User: What surface of the target does this antibody Fv cover? The target is a PucR C-terminal helix-turn-helix domain-containing protein from Dorea.

Target: MGKSTPVFQVHHSYESALTAINTLTNTSENFALFDDLTLQLILSSVTDDTRNHFLQKTISGLSTQDLDIIKVYFSEDMSLIRTCGKLYLHKNTLQYKLNRIHKITGLNPRKFQDAVLLYLAVLLRTNL

Starting design: VH: QVQLVQSGAEVKKPGASVKVSCKAFGYTFTDYNIHWVRQAPGQGLEWVGWINPDSGKTNYAQKFQGRVTMTRDTSISTAYMELSRLRSDDTAVYYCARSNRRLFRFGIWGQGTMVTVSS VL: DIQMTQSPSSVSASVGDRVTIACRASESVYILLNWYQQRPGKAPQLLIYAAAHLRSGVPSRFSGSGSGTDFTLTINSLQPEDFATYYCQQFKGRRATFGGGTKLEIK

Backbone model:
């Protein structure tokens, strides 16, 4: 049963699109929960005062390295194994760093409700 | 303390290219986009495009597509705009400006670079 | 790209006057519009973001309103430092267009 478009050709085009999207997922700009217009509308509704207050209460104590760790951790769907692979870290080292982030912020990156707040803080820090 | 410092004035002939630099100070260069905005003498502001310094991704106004190239060197926190095949109506002050990636709040501007194109 | 029409192109006014500047988009830009002030020989400065929010440090005599296609910038009780050129800027879809500008001159 032949198709008008060969299956391998369609598969290659799909994989090429996925590869382009995945290449971009390592930046907060392309964390793809919403389209660009939806993100613009949501983020525009947050005043500078509200943003600054929220950031101060969440991530102000984190280093640039700490922020990079949680960005990768969240982009890998909170997978320790995949995050270790991306950051070239041993599992114990990553766990130590996530525990330290918890101590500094009071938010546990491994618990969904706290991770949502940390994720939102990362988005708002750069005014995505 | 946060500032953008641009390269100096340029005088070019029609058909040449110009490359303007914009060096960032006082913040993490890759966290914000750099936009380029120009203003011809006595005229209004015209958006040229942006670059994301982290990914290198660009977006250009339709008018400049095919003639402008925006690049960056993250090791020296510097963005560049190159405009080719210059015409006399490209004579303008060229500004760089920092913004958040989606909100385009141009809160920090460079001092401007005058580019003069004359025969 | 989205067209931004700004009116008037110039206004003569006196210190203490109230001035309103209009900006119209060729299609809805929702609240995705900023206002800038530019003094002669200087780079522009952000005044208002997201149609209506004042940037920190901007005097309360400035206000913005509107959504969709029609926006206004209002300056109450003009001061000498307010004589400048004003620009609206839309940013829908992560592309920008400036209005043509409104030059505010002392009468």

Model: It covers a mostly helical patch of leucines and polar residues, bordered by charges and the target's C-terminal end. All structures and binding outcomes here are computed, with no measurements behind them. HC and LC mark the binder's heavy and light chains, each numbered sequentially.

User: The first trial is HC Leu103 to Phe, in CDR-H3, where the leucine rests against target Leu43 and Ser44. What is the predicted binding consequence?

Model: None. The pose shifts, but Phe touches the same residues, suggesting room for a ring without much reward. The starting design remains the incumbent, the best so far.

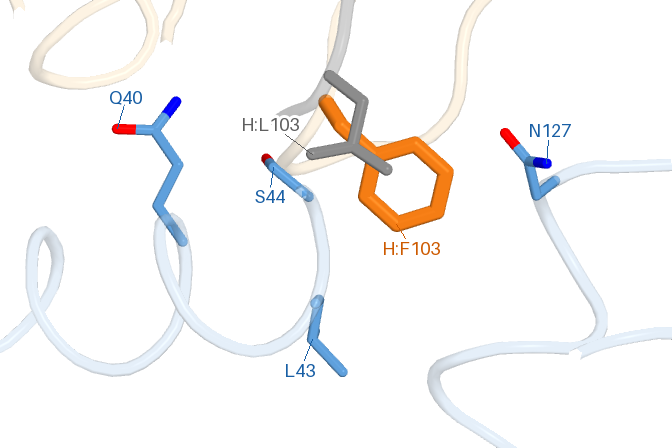
HC Leu103 to Phe, with the old side chain gray, the new one orange, and target Gln40, Leu43, Ser44 and Asn127 blue. Here and below, any dashes link polar atoms that lie close in one sampled model; a bond that most other predictions lack is treated as absent in the text.

User: LC Arg94 forms salt bridges with target Glu29 and Asp36. Does LC Arg94 to Asn lose or gain predicted affinity?

Model: It loses a great deal. No reliable pose emerges, but in this design a short, neutral amide probably cannot replace a charge reaching both carboxylates.

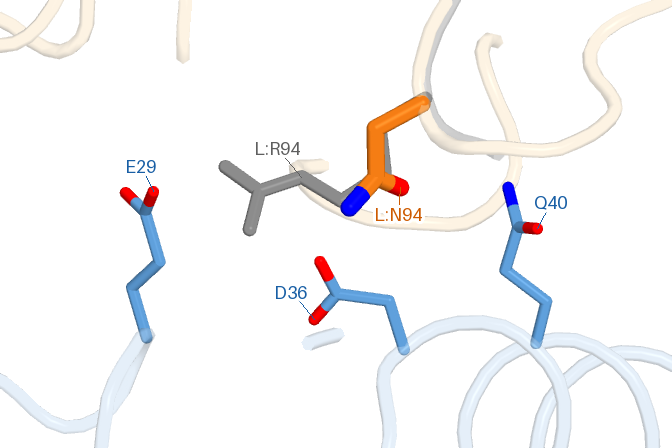
LC Arg94 to Asn, laid onto the earlier pose by target Glu29, Asp36 and Gln40.

User: Consider HC Asp31 to Ala, where the aspartate pairs with target Arg125. Does it raise, lower or preserve binding?

Model: It lowers predicted binding sharply. The binder's placement becomes uncertain, and losing the salt bridge is a plausible cause.

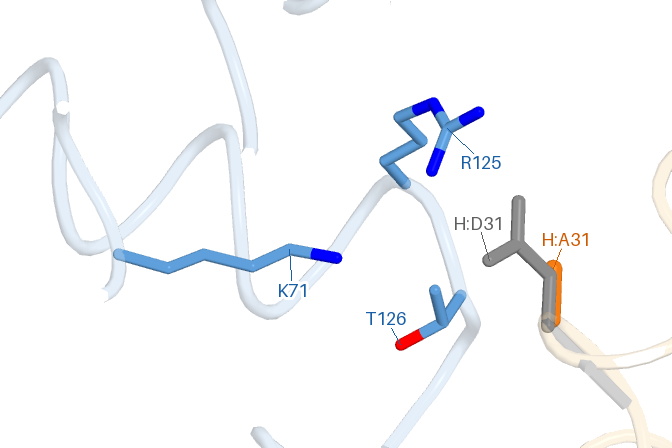
HC Asp31 to Ala, laid onto the earlier pose by target Lys71, Arg125 and Thr126.

User: HC Arg101 grazes the target's tail. HC Arg102 pairs with target Asp36, lies against Leu39 and Gln40, and hydrogen-bonds through its backbone to Gln40 and Leu128. Does HC Arg101 to Ser with HC Arg102 to Lys weaken or strengthen association?

Model: It greatly weakens the modelled association, leaving no dependable pose. Lysine keeps the charge but may miss arginine's broad hydrogen-bonding group, though either substitution could be responsible.

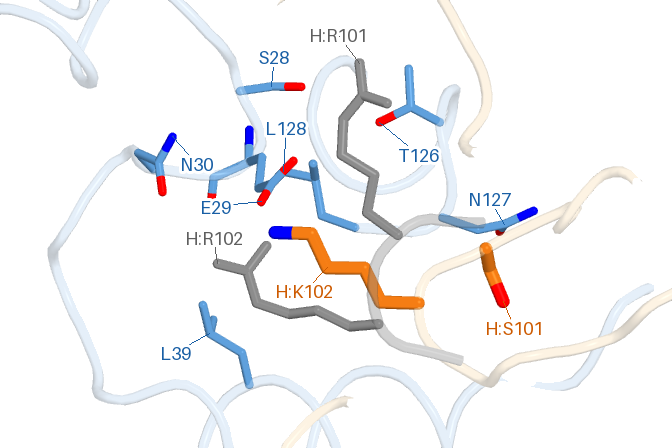
HC Arg101 to Ser and Arg102 to Lys, laid onto the earlier pose near target Glu29, Leu39 and Thr126 through Leu128.

User: What is the expected effect of HC Asp31 to Thr, again replacing the partner of target Arg125?

Model: It is expected to diminish binding severely. The new contacts are unresolved, but a hydroxyl fares as poorly as alanine, suggesting that the negative charge matters.

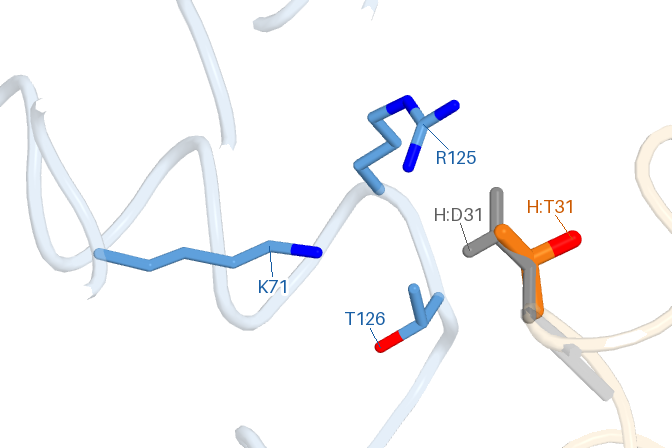
HC Asp31 to Thr, laid onto the earlier pose by target Lys71, Arg125 and Thr126.

User: LC Leu32 touches target Gln40 and Leu41, while LC Arg94 bridges target Glu29 and Asp36. How does LC Leu32 to Tyr with LC Arg94 to Lys stack up against the incumbent?

Model: Far behind in predicted binding, with no trustworthy pose. Tyrosine may crowd the helix, or lysine may pair less well with the acids; this trial cannot separate them.

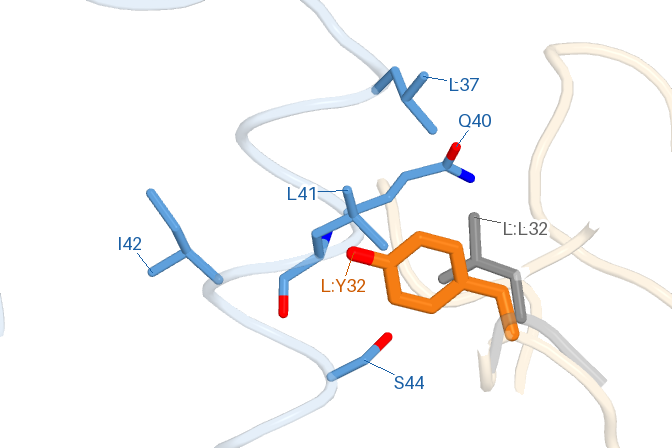
LC Leu32 to Tyr, laid onto the earlier pose near target Leu37, Gln40 and Leu41.

User: HC Leu103 to Ile changes the residue against target Leu43 and Ser44. What is the predicted consequence?

Model: Improvement. Ile keeps both contacts and adds target Gln40. The pose shifts, with HC Asn100 and Arg105 hydrogen-bonding to the target backbone at Leu123 and Ser44 respectively, although HC Asp31 nears the like-charged target Asp68. Branching closer to the backbone may seat the loop better. This becomes the incumbent.

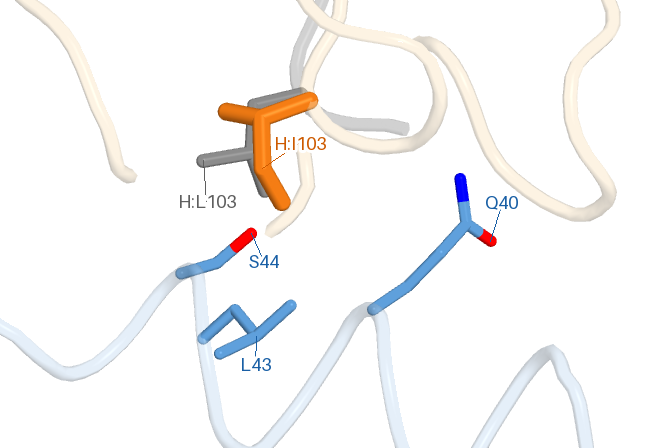
HC Leu103 to Ile by target Gln40, Leu43 and Ser44, with the old binder laid onto the new pose.

User: HC Arg102 contacts target Asp36 and Leu39, and both its backbone and that of LC Phe91 bond to target Gln40. Does HC Arg102 to Ser with LC Phe91 to Leu lose or gain affinity?

Model: It loses much predicted affinity. Both backbone bonds survive, but the arginine's salt bridge and packing disappear. That loss probably contributes, though the LC substitution may too.

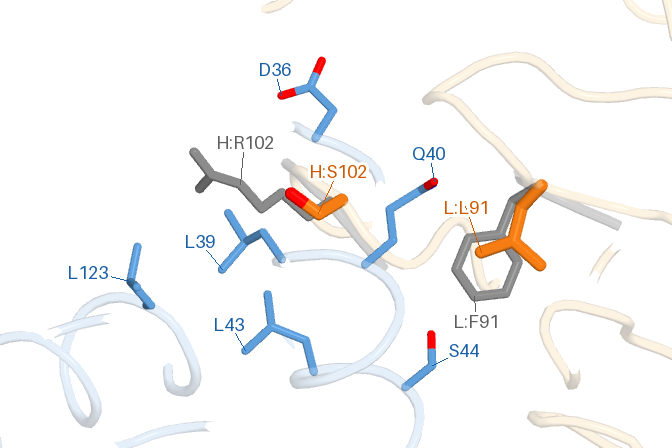
HC Arg102 to Ser and LC Phe91 to Leu near target Asp36, Leu39 and Gln40.

User: Consider HC Arg101 to Pro, where the arginine now has no lasting target contact. Does it raise, lower or preserve binding?

Model: It raises predicted binding. Proline only brushes target Thr126, but HC Asn100 and Ile103 gain contacts with target Asn127, and HC Asp31 no longer sits close to target Asp68. Proline may stiffen the loop in a useful shape. It joins HC Ile103 in the incumbent.

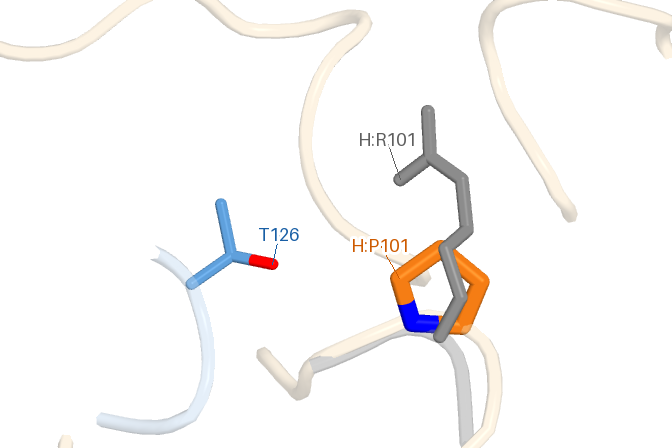
HC Arg101 to Pro beside target Thr126.

User: HC Asp31 now pairs with target Lys71 and Arg125, and LC Ala50 skims target Ser44. Does HC Asp31 to Lys with LC Ala50 to Gly weaken or strengthen association?

Model: It weakens the computed association substantially. Lysine finds a salt bridge with target Asp68 but faces the positive Lys71 and Arg125, while glycine still skims Ser44. Repulsion fits the earlier HC Asp31 results, although glycine's share is unknown.

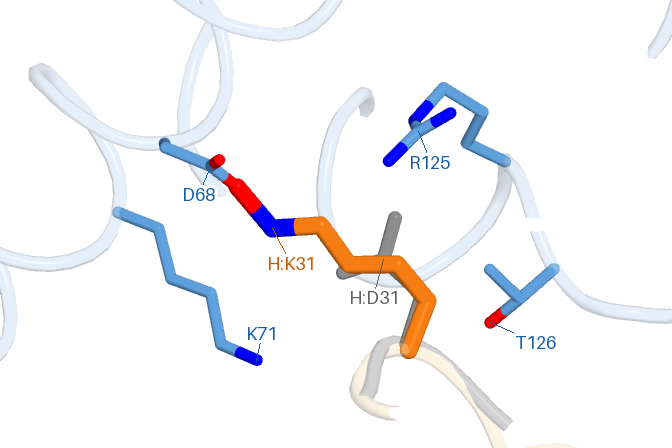
HC Asp31 to Lys among target Asp68, Lys71, Arg125 and Thr126.

User: LC Tyr30 lies across target Leu37 and Leu41. What is the expected effect of LC Tyr30 to Gly?

Model: It is expected to diminish binding greatly. No pose is convincing, but removing the side chain presumably uncovers those leucines and may loosen the loop.

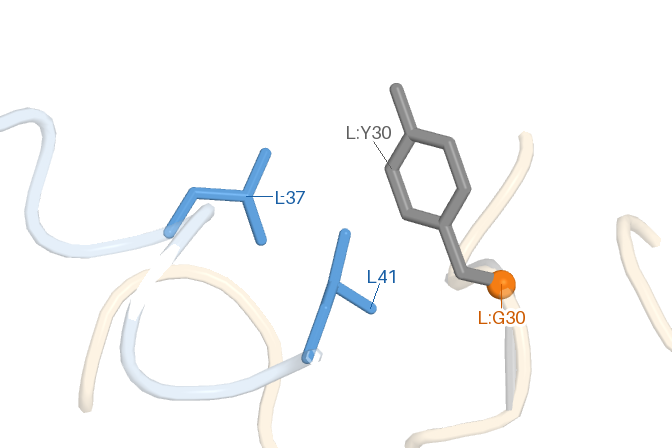
LC Tyr30 to Gly, laid onto the earlier pose by target Leu37 and Leu41.

User: HC Asn100 hydrogen-bonds to target Thr126, Asn127 and the Leu123 backbone, and LC Leu32 touches target Gln40 and Leu41. How does HC Asn100 to Thr with LC Leu32 to His compare with the incumbent?

Model: It falls far behind in predicted binding and has no settled pose. Threonine may not reach the amide's partners, and histidine may suit the leucine surface poorly; neither effect is isolated.

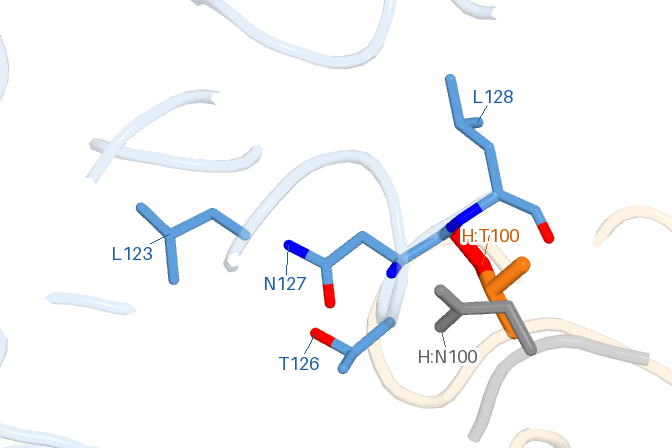
HC Asn100 to Thr near target Leu123, Thr126, Asn127 and Leu128.

User: LC Phe91 bonds to target Gln40 through its backbone. Briefly, what is the predicted consequence of LC Phe91 to Asp?

Model: A steep decline. That bond persists, so the direct contact does not explain it, though HC Asn100 and Ile103 lose contacts with target Asn127. The ring may support the binder's loops in a way a small, charged group cannot.

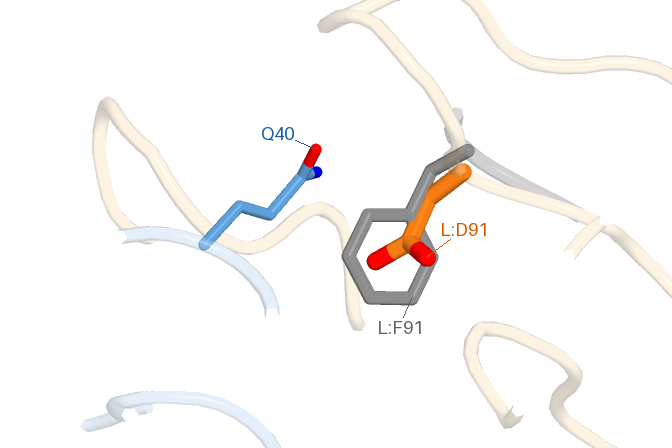
LC Phe91 to Asp by target Gln40, with the old binder laid onto the new pose.

User: In the incumbent, LC Arg94 pairs with and rests on target Asp36. Does LC Arg94 to Asn lose or gain affinity here?

Model: Neither, as predicted affinity stays about level. Asn hydrogen-bonds to target Asp36 and Gln40. The same substitution is costly in the starting design, but here there is no bridge to target Glu29 to lose, so hydrogen bonds may suffice. The incumbent keeps Arg.

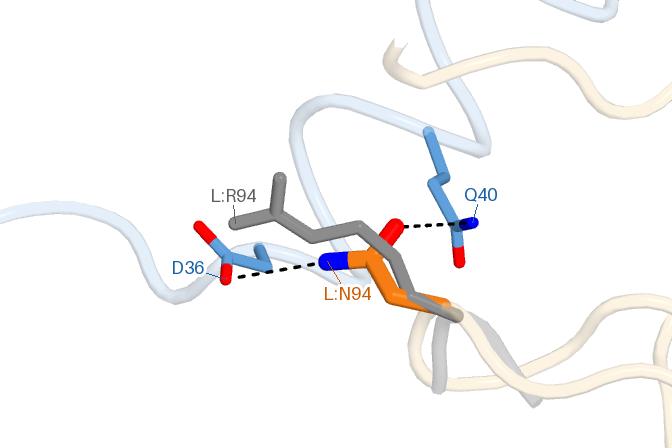
LC Arg94 to Asn beside target Asp36 and Gln40.

User: Consider HC Ser99 to Asn with LC Ile31 to Thr. The serine grazes target Thr126, and the isoleucine target Ser44 and Ser45. Does the pair raise, lower or preserve binding?

Model: It lowers modelled binding markedly. Neither new residue holds a target contact, the pose shifts, and CDR-H3 loses contacts with target Gln40 and Asn127. One or both original residues may help shape the loops.

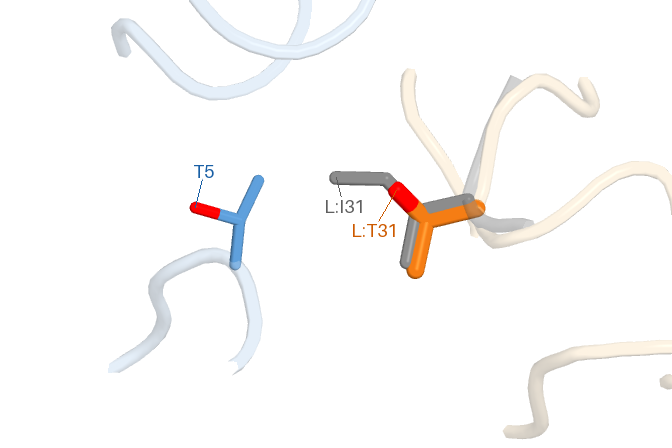
LC Ile31 to Thr with target Thr5, the old binder laid onto the new pose.

User: HC Asn100 bonds to target Leu123, Thr126 and Asn127, and LC Tyr30 covers target Leu37 and Leu41. Does HC Asn100 to Tyr with LC Tyr30 to Trp weaken or strengthen association?

Model: It strongly weakens the predicted association. Trp still covers the leucines, but in a shifted pose the new tyrosine engages target Arg51, and HC Asp31 loses its bridge to target Lys71. Losing the amide's hydrogen bonds is a plausible cause, though Trp's bulk may contribute.

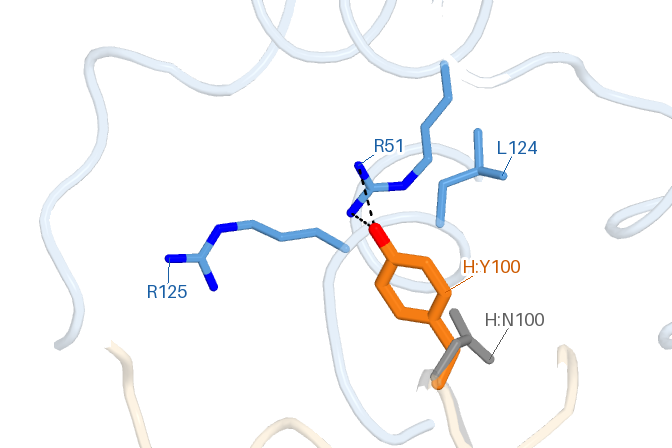
HC Asn100 to Tyr near target Arg51, Leu124 and Arg125, with the old binder laid onto the new pose.

User: LC Tyr30 covers target Leu37 and Leu41, and LC His53 rests on target Thr47. What is the expected effect of LC Tyr30 to Leu with LC His53 to Asn?

Model: It is expected to enhance binding, and both substitutions are kept. Leu retains both leucine contacts, Asn only brushes Thr47, and LC Ile31 gains packing against target Leu41, while CDR-H3 gains some contacts and loses others. An aliphatic side chain may fit the leucines more snugly, but the credit belongs to the pair.

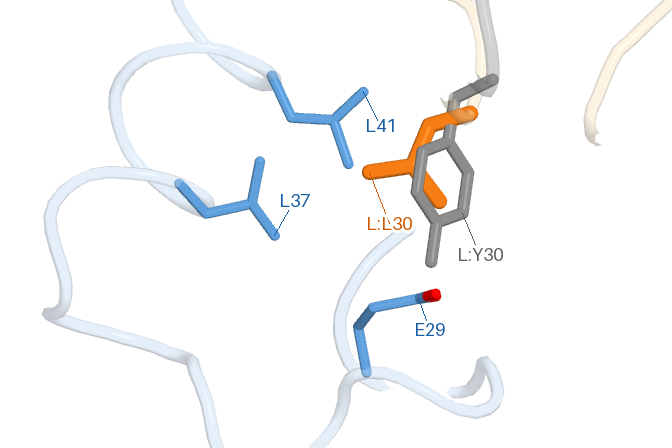
LC Tyr30 to Leu near target Glu29, Leu37 and Leu41.

User: Which design is best overall?

Model: The one carrying HC Arg101 to Pro, HC Leu103 to Ile, LC Tyr30 to Leu and LC His53 to Asn. It is predicted to bind far better than the start, with a confidently modelled interface.

Final design: VH: QVQLVQSGAEVKKPGASVKVSCKAFGYTFTDYNIHWVRQAPGQGLEWVGWINPDSGKTNYAQKFQGRVTMTRDTSISTAYMELSRLRSDDTAVYYCARSNPRIFRFGIWGQGTMVTVSS VL: DIQMTQSPSSVSASVGDRVTIACRASESVLILLNWYQQRPGKAPQLLIYAAANLRSGVPSRFSGSGSGTDFTLTINSLQPEDFATYYCQQFKGRRATFGGGTKLEIK

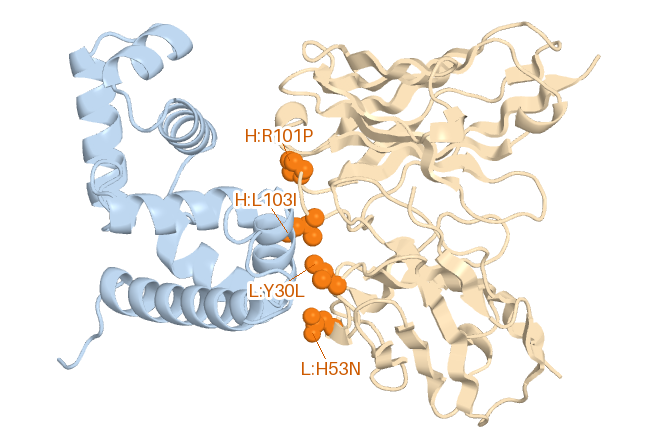
The final complex, with the target pale blue, the binder pale orange and the side chains that differ from the start as orange spheres.

User: What does this target want from a binder?

Model: The predictions favor a hydrophobic center flanked by matched charges. LC Leu30 and Ile31 cover the patch at target Leu37 and Leu41, and HC Ile103 meets target Leu43. Target Gln40 lies against LC Leu32 and bonds to the binder's backbone. An acid at HC 31 suits target Lys71 and Arg125, while HC Arg102 and LC Arg94 face target Asp36, with Asn tolerated at LC 94 in only one of the two backgrounds tried.

They also favor Pro at HC 101 and Phe at LC 91, probably for loop shape, and an amide at HC 100 bonding near the target's C-terminus. The evidence for HC 100 and 102 and for LC 31 and 32 comes only from paired substitutions. They disfavor a neutral or positive residue at HC 31, stripping the side chain from LC 30, and placing an acid at LC 91.